Substitutions in a nanobody against acyl carrier protein

Target, acyl carrier protein: MSNSNGEAQVREVLSTFHKDLVNLPADVDLIDSRLINSLAFISFMQDLIDASGREPDLDAVPIAKLRTIEGLVEIFFGSDEPVAQGAE

Starting nanobody, numbered sequentially along the chain: QVQLVESGGGLVQPGGRLRLSCAASGFAFRRYLLQWYRQSPGTERELVAAILGEDTLIDYGDSVKGRFTISRDNAKTTVYLEMNSLKPEDTATYYCSARRNKINYWGRGTQVTVSS

Backbone model:
Amino acid sequence: MSNSNGEAQVREVLSTFHKDLVNLPADVDLIDSRLINSLAFISFMQDLIDASGREPDLDAVPIAKLRTIEGLVEIFFGSDEPVAQGAE
Amino acid sequence: QVQLVESGGGLVQPGGRLRLSCAASGFAFRRYLLQWYRQSPGTERELVAAILGEDTLIDYGDSVKGRFTISRDNAKTTVYLEMNSLKPEDTATYYCSARRNKINYWGRGTQVTVSS
């Protein structure tokens, strides 16, 4: 079981900021690409906290993980799942 | 009930400074994204500063970067905006906002006037 529900939720939240952003590759840097400005990014973080029900320690997270869809899926929706996958 | 009350506005000369405060009650303040917006007559409301967590993520609009500082005191349930090097273009009504679950709560605003 992949974390496709987490990815779908990240993309759903992202779509409220700009629907064209929902189709981005999961490894594109959201801020360096200028697809989302850094001020709007803070609102996006709050909305992810709300959607996931988690309050990760964002100060302890590598900044690069906060700036891509795949990193956000890992931070907000990953690691709590049972490890049914053969490779992590 | 949710309440956000801004204070600290006033008239100031160009180059001056002001510190705005926004006292909050009626909600779990710590859990909310806190923001400052401003609006001048004839313009759209502009987001000028945001703070998520105690100081985890902080950013500013381009027009105020380097001059304004947002901070929050969770124990006093208060968010601040320290405004330095004020310009006539900063003249606006300033609103604090608390955001959670895609809902923004708003204060009633405090007027800042920078007069040359």

All structures and binding effects described here come from computation, and none has been measured.

1. The binder's CDR2 residue Asp59 lies against target Ser38 and Leu39, hydrogen-bonding to Ser38 and the Leu39 backbone. What does Asp59Gln do? Prediction: The variant ranks lower than the starting sequence, which remains the working design. No reliable binding arrangement emerges; the longer, neutral side chain may fit those hydrogen bonds poorly.

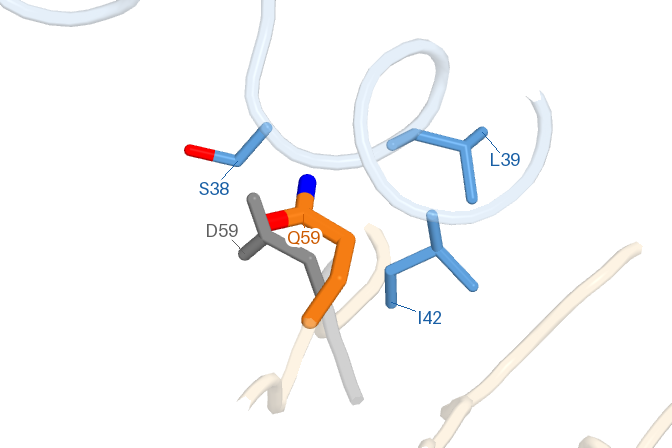
Asp59Gln near target Ser38, Leu39 and Ile42, with the old side chain gray, the new one orange and target residues blue. Here and below, any dashes link polar atoms that lie close in one sampled model; the discussion ignores those that don't recur across predictions.

2. Leu57 in CDR2 rests on target Ile42 and Met45. How does Leu57Pro fare? Prediction: It is predicted to destabilize the complex. Its placement is uncertain, but proline probably covers less of this hydrophobic surface and may distort the backbone.

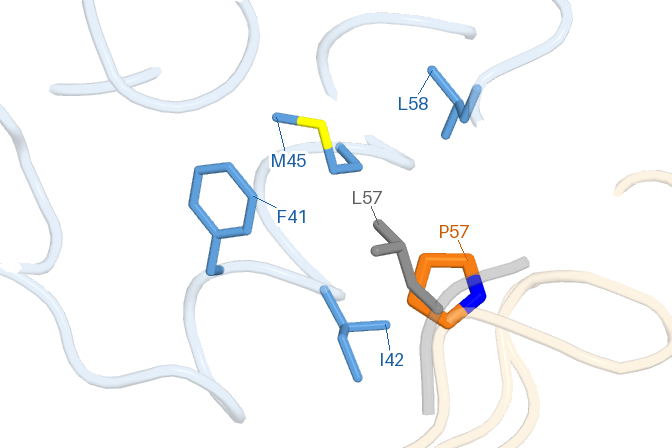
Leu57Pro near target Ile42, Met45 and Leu58.

3. Arg99 in CDR3 forms a salt bridge with target Asp47. What follows from Arg99Gly? Prediction: The effect is negative, and the binder has no clear placement. Glycine cannot form the salt bridge and may also loosen the loop.

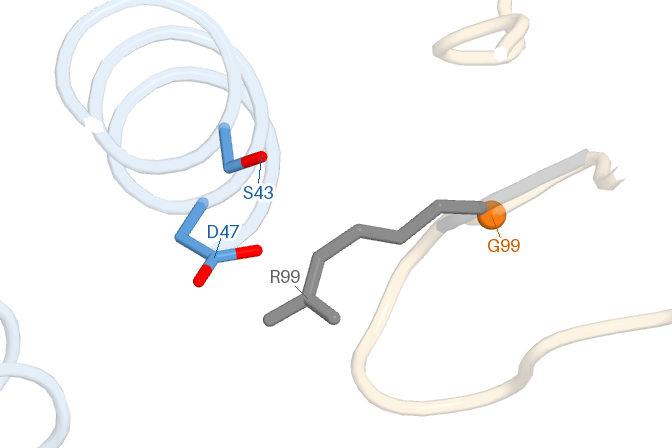
Arg99Gly laid onto the working design's pose, near target Ser43 and Asp47.

4. Leu33 in CDR1 sits on target Ile42, Ser43 and Gln46, with a backbone hydrogen bond to Gln46. What about Leu33Ile? Prediction: The variant scores below the working design and yields no dependable pose. Since the two residues are equal in size, shape may matter here: isoleucine branches closer to the backbone.

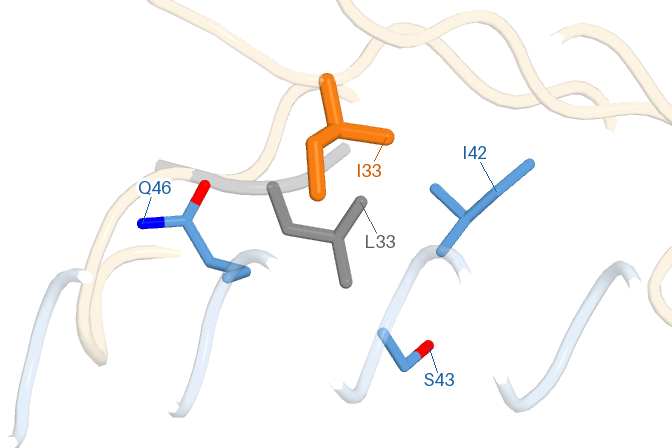
Leu33Ile near target Ile42, Ser43 and Gln46.

5. Arg100 in CDR3 only grazes target Gln46, Asp50 and Glu55. What happens with Arg100Glu? Prediction: It binds worse in the model, with no trustworthy arrangement. A negative charge near two target carboxylates is probably repelled, even without close contact.

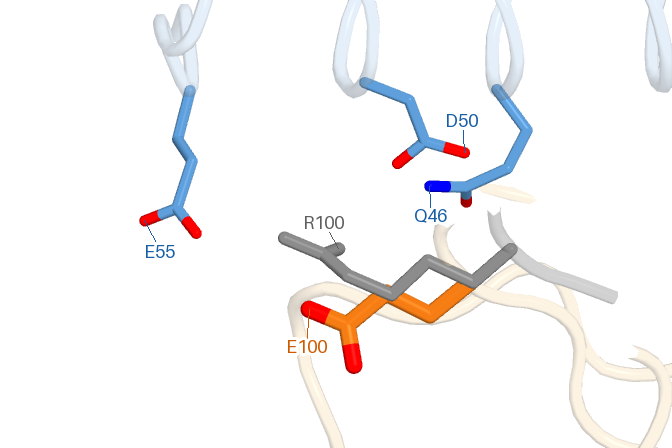
Arg100Glu near target Gln46, Asp50 and Glu55.

6. Ala50 in CDR2 touches target Ile42. How does Ala50Trp compare? Prediction: It ranks lower, and its position on the target is unresolved. A spot that alanine's methyl group already reaches likely has no room for an indole ring.

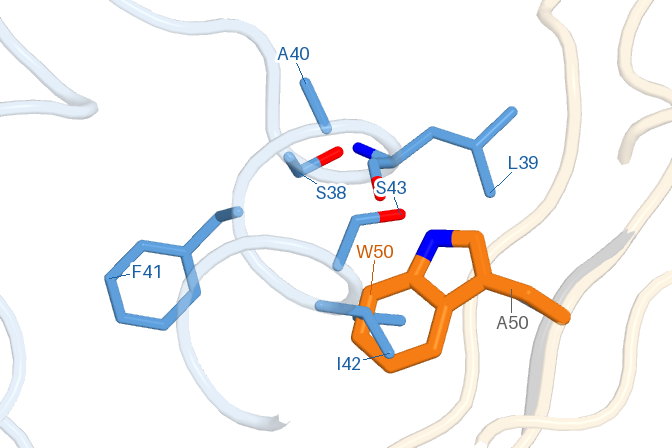
Ala50Trp laid onto the working design's pose, near target Leu39, Ile42 and Ser43.

7. Back in CDR1, Leu33 meets target Ile42, Ser43 and Gln46. What does Leu33Tyr do? Prediction: The effect is negative. No convincing pose is found, perhaps because the rigid ring cannot follow the helix surface as leucine does.

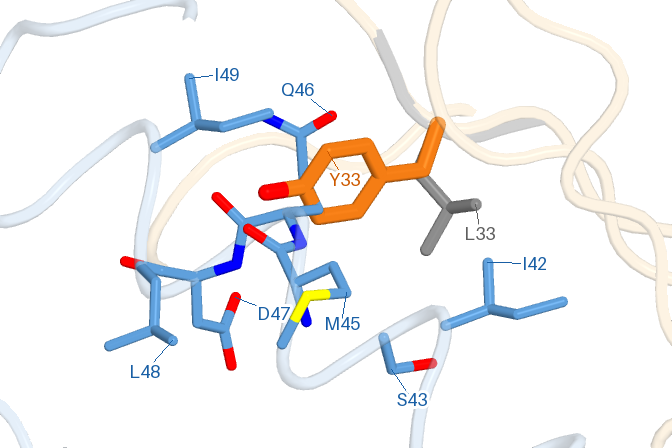
Leu33Tyr laid onto the working design's pose, near target Ile42, Ser43 and Gln46.

8. Gly53 in CDR2 has no lasting contact with the target. What comes of Gly53Ser? Prediction: The variant scores about level with the working design and is not kept. Serine hydrogen-bonds to target Asp59, as do binder Glu54 and Asp55 through backbone contacts, and binder Arg31 now packs against target Glu55. However, binder Gln35 loses its hydrogen bond to target Ser43, and binder Thr56 leaves target Leu58 and Asp59. The gains and losses plausibly cancel.

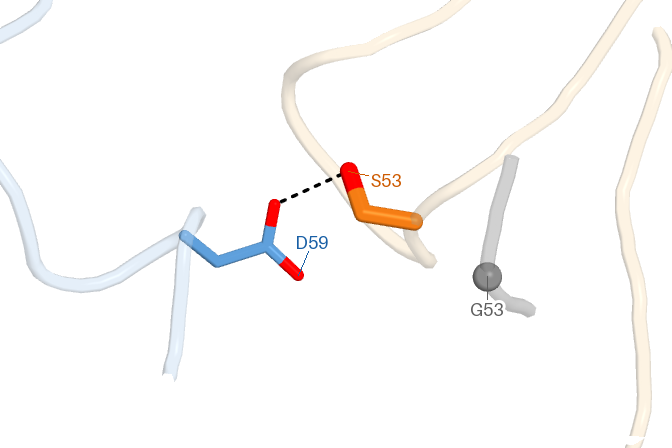
Gly53Ser near target Asp59.

9. Lys102 in CDR3 brushes target Asp50. How does Lys102Glu fare? Prediction: It is expected to destabilize the complex. The binding geometry is uncertain, but the charge reversal probably sets CDR3 against an acidic surface.

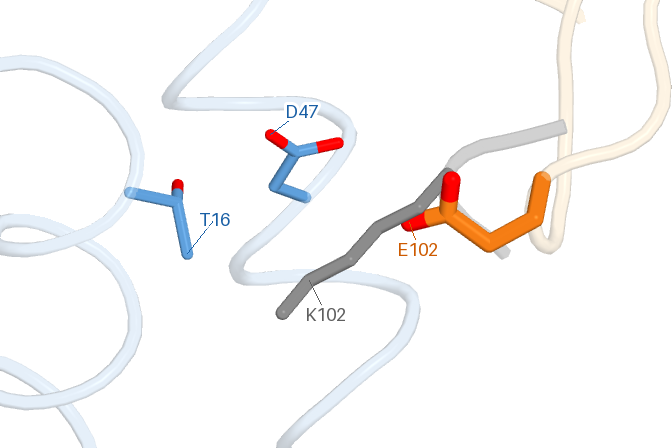
Lys102Glu near target Thr16 and Asp47.

10. What if CDR1's Leu33, on target Ile42, Ser43 and Gln46, undergoes Leu33Phe? Prediction: The variant scores below the working design, again without a reliable pose. With isoleucine and tyrosine also disfavored, the site seems to need leucine's shape as well as its hydrophobicity.

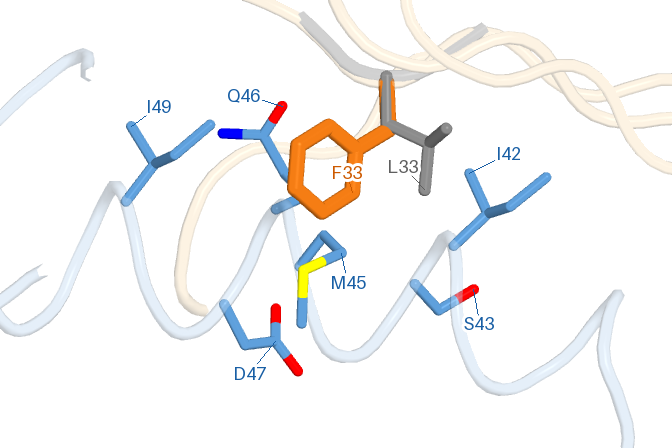
Leu33Phe laid onto the working design's pose, near target Ile42, Ser43 and Gln46.

11. Leu52 in CDR2 nestles among target Ile42, Met45, Gln46 and Ile49. What follows from Leu52Tyr? Prediction: It binds worse in the model and cannot be placed with confidence. Tyrosine may be too bulky for this largely hydrophobic patch.

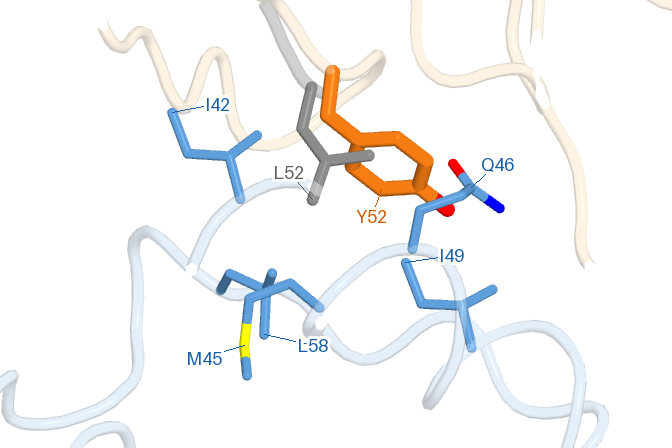
Leu52Tyr laid onto the working design's pose, near target Ile42, Met45, Gln46 and Ile49.

12. The binder's Asp55, in CDR2, lies near the similarly charged target Asp59. What does Asp55Tyr do? Prediction: The ranking is essentially unchanged, so the working design stays. Tyrosine lies against target Asp59, which gains backbone hydrogen bonds with binder Glu54, Tyr55 and Thr56. Binder Arg31 also packs against target Glu55. As with Gly53Ser, the bond from binder Gln35 to target Ser43 disappears, which may offset the relief of repulsion.

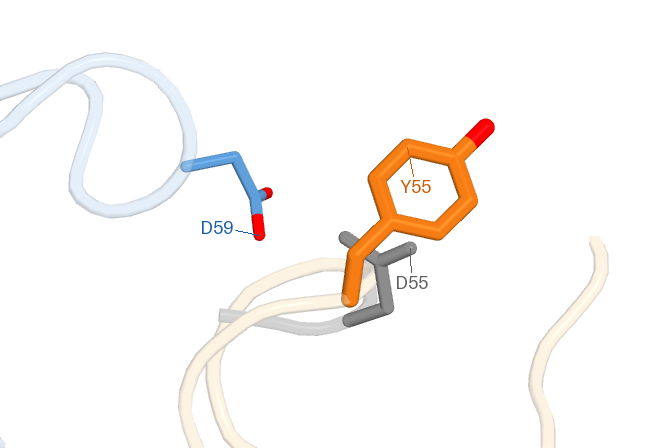
Asp55Tyr near target Asp59, with the old binder laid onto the new pose.

13. Leu34 in CDR1 makes no persistent contact with the target. What happens with Leu34Met? Prediction: The variant ranks far higher and becomes the working design. Methionine has no stable target contact either, so its contacts do not explain the gain. This position usually faces the nanobody core, where a more flexible side chain might adjust how neighboring Leu33 and Gln35 are presented.

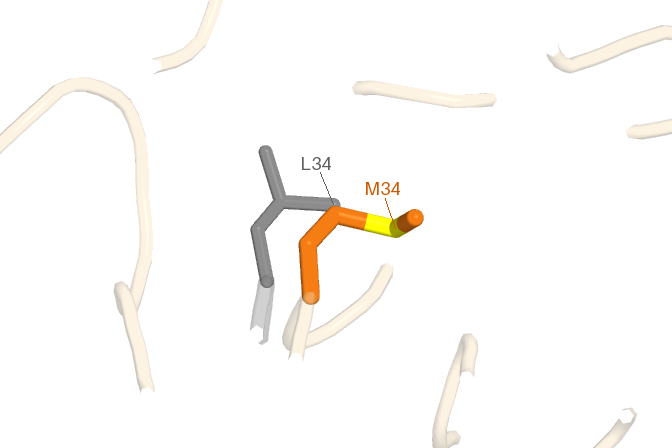
Leu34Met, with no target residue close enough to be drawn.

14. The binder's Asp59 in CDR2 still hydrogen-bonds to target Ser38 and the Leu39 backbone. How does Asp59Glu compare? Prediction: It scores below the Met34 working design and is dropped. Glutamate keeps the Ser38 bond and touches Ser38, Leu39 and now Ile42, but loses the bond to the Leu39 backbone. Glutamine, similar in length, also ranked lower, suggesting that aspartate's short reach matters.

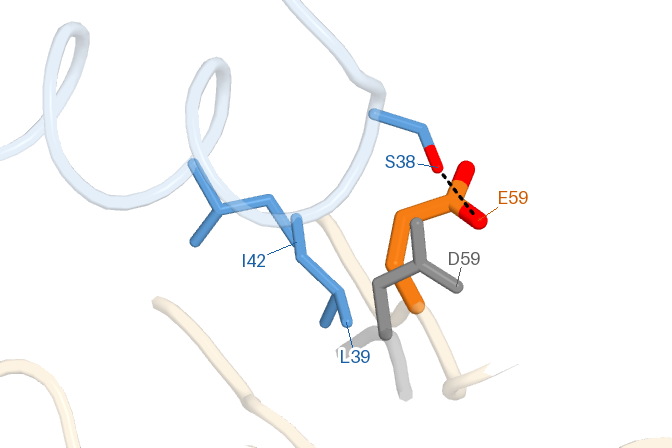
Asp59Glu near target Ser38, Leu39 and Ile42.

15. In the working design, CDR3's Arg100 now forms a salt bridge with target Asp50. What comes of Arg100Lys? Prediction: The effect is positive, and the substitution is carried forward. Lysine makes the same salt bridge, so the contacts leave its advantage unexplained. Together with Arg100Glu, the result suggests that this position favors positive charge.

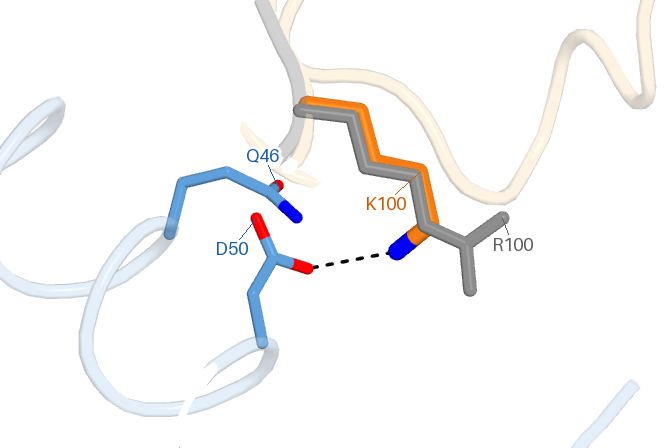
Arg100Lys near target Gln46 and Asp50.

16. Lys102 in CDR3 now rests against target Asp47. What does Lys102Arg do? Prediction: It is expected to stabilize the complex and joins the working design. Arginine still touches Asp47, and adds packing against target Val13 and a salt bridge with target Glu12. Its longer, broader cationic side chain probably spans an acidic region that disfavored glutamate.

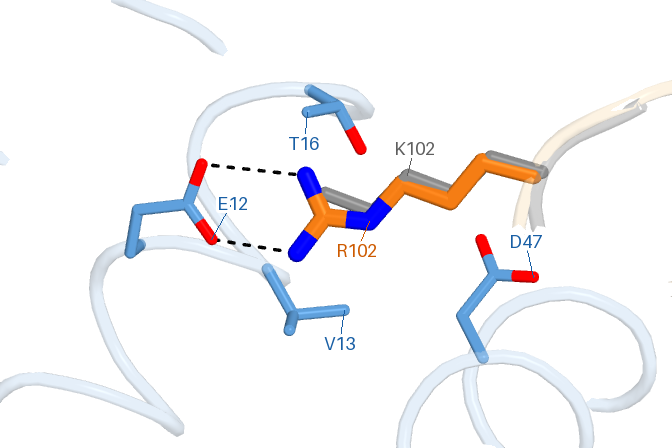
Lys102Arg near target Glu12, Val13, Thr16 and Asp47.

The best design overall is Leu34Met+Arg100Lys+Lys102Arg. It is predicted to bind far better than the start, with moderate confidence in the modelled interface.

Final sequence: QVQLVESGGGLVQPGGRLRLSCAASGFAFRRYLMQWYRQSPGTERELVAAILGEDTLIDYGDSVKGRFTISRDNAKTTVYLEMNSLKPEDTATYYCSARKNRINYWGRGTQVTVSS

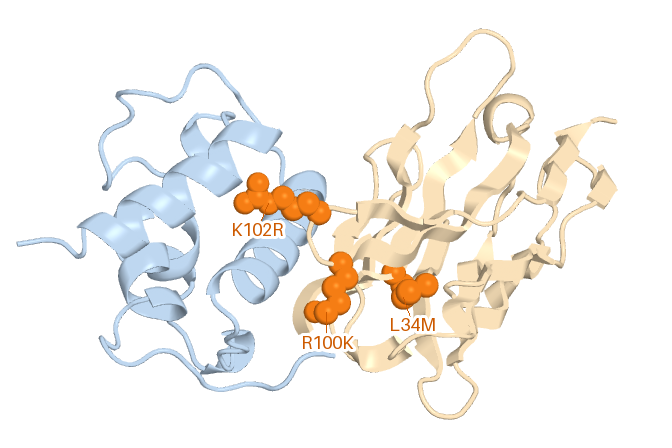
The final complex, with the target pale blue, the binder pale orange and the substituted side chains as orange spheres.

What does this target want from a binder? The predictions favor compact aliphatic side chains on the helical face around target Ile42, Met45, Gln46 and Ile49, supplied by binder Leu33, Ala50, Leu52 and Leu57. Beside them, they favor a short aspartate at binder position 59 for target Ser38 and Leu39, and perhaps keeping binder Gln35 bonded to target Ser43. Methionine is preferred at binder position 34, apparently for indirect reasons.

The target's acidic residues call for positive partners: binder Arg99 for Asp47, Lys100 for Asp50 and Arg102 for Glu12, while the untested Arg31 pairs with Glu55. The predictions disfavor aromatic rings at binder positions 33, 50 and 52, isoleucine at 33, proline at 57, longer side chains at 59, glycine at 99 and negative charge at 100 or 102. Extra hydrogen bonds to target Asp59 bring no clear predicted gain.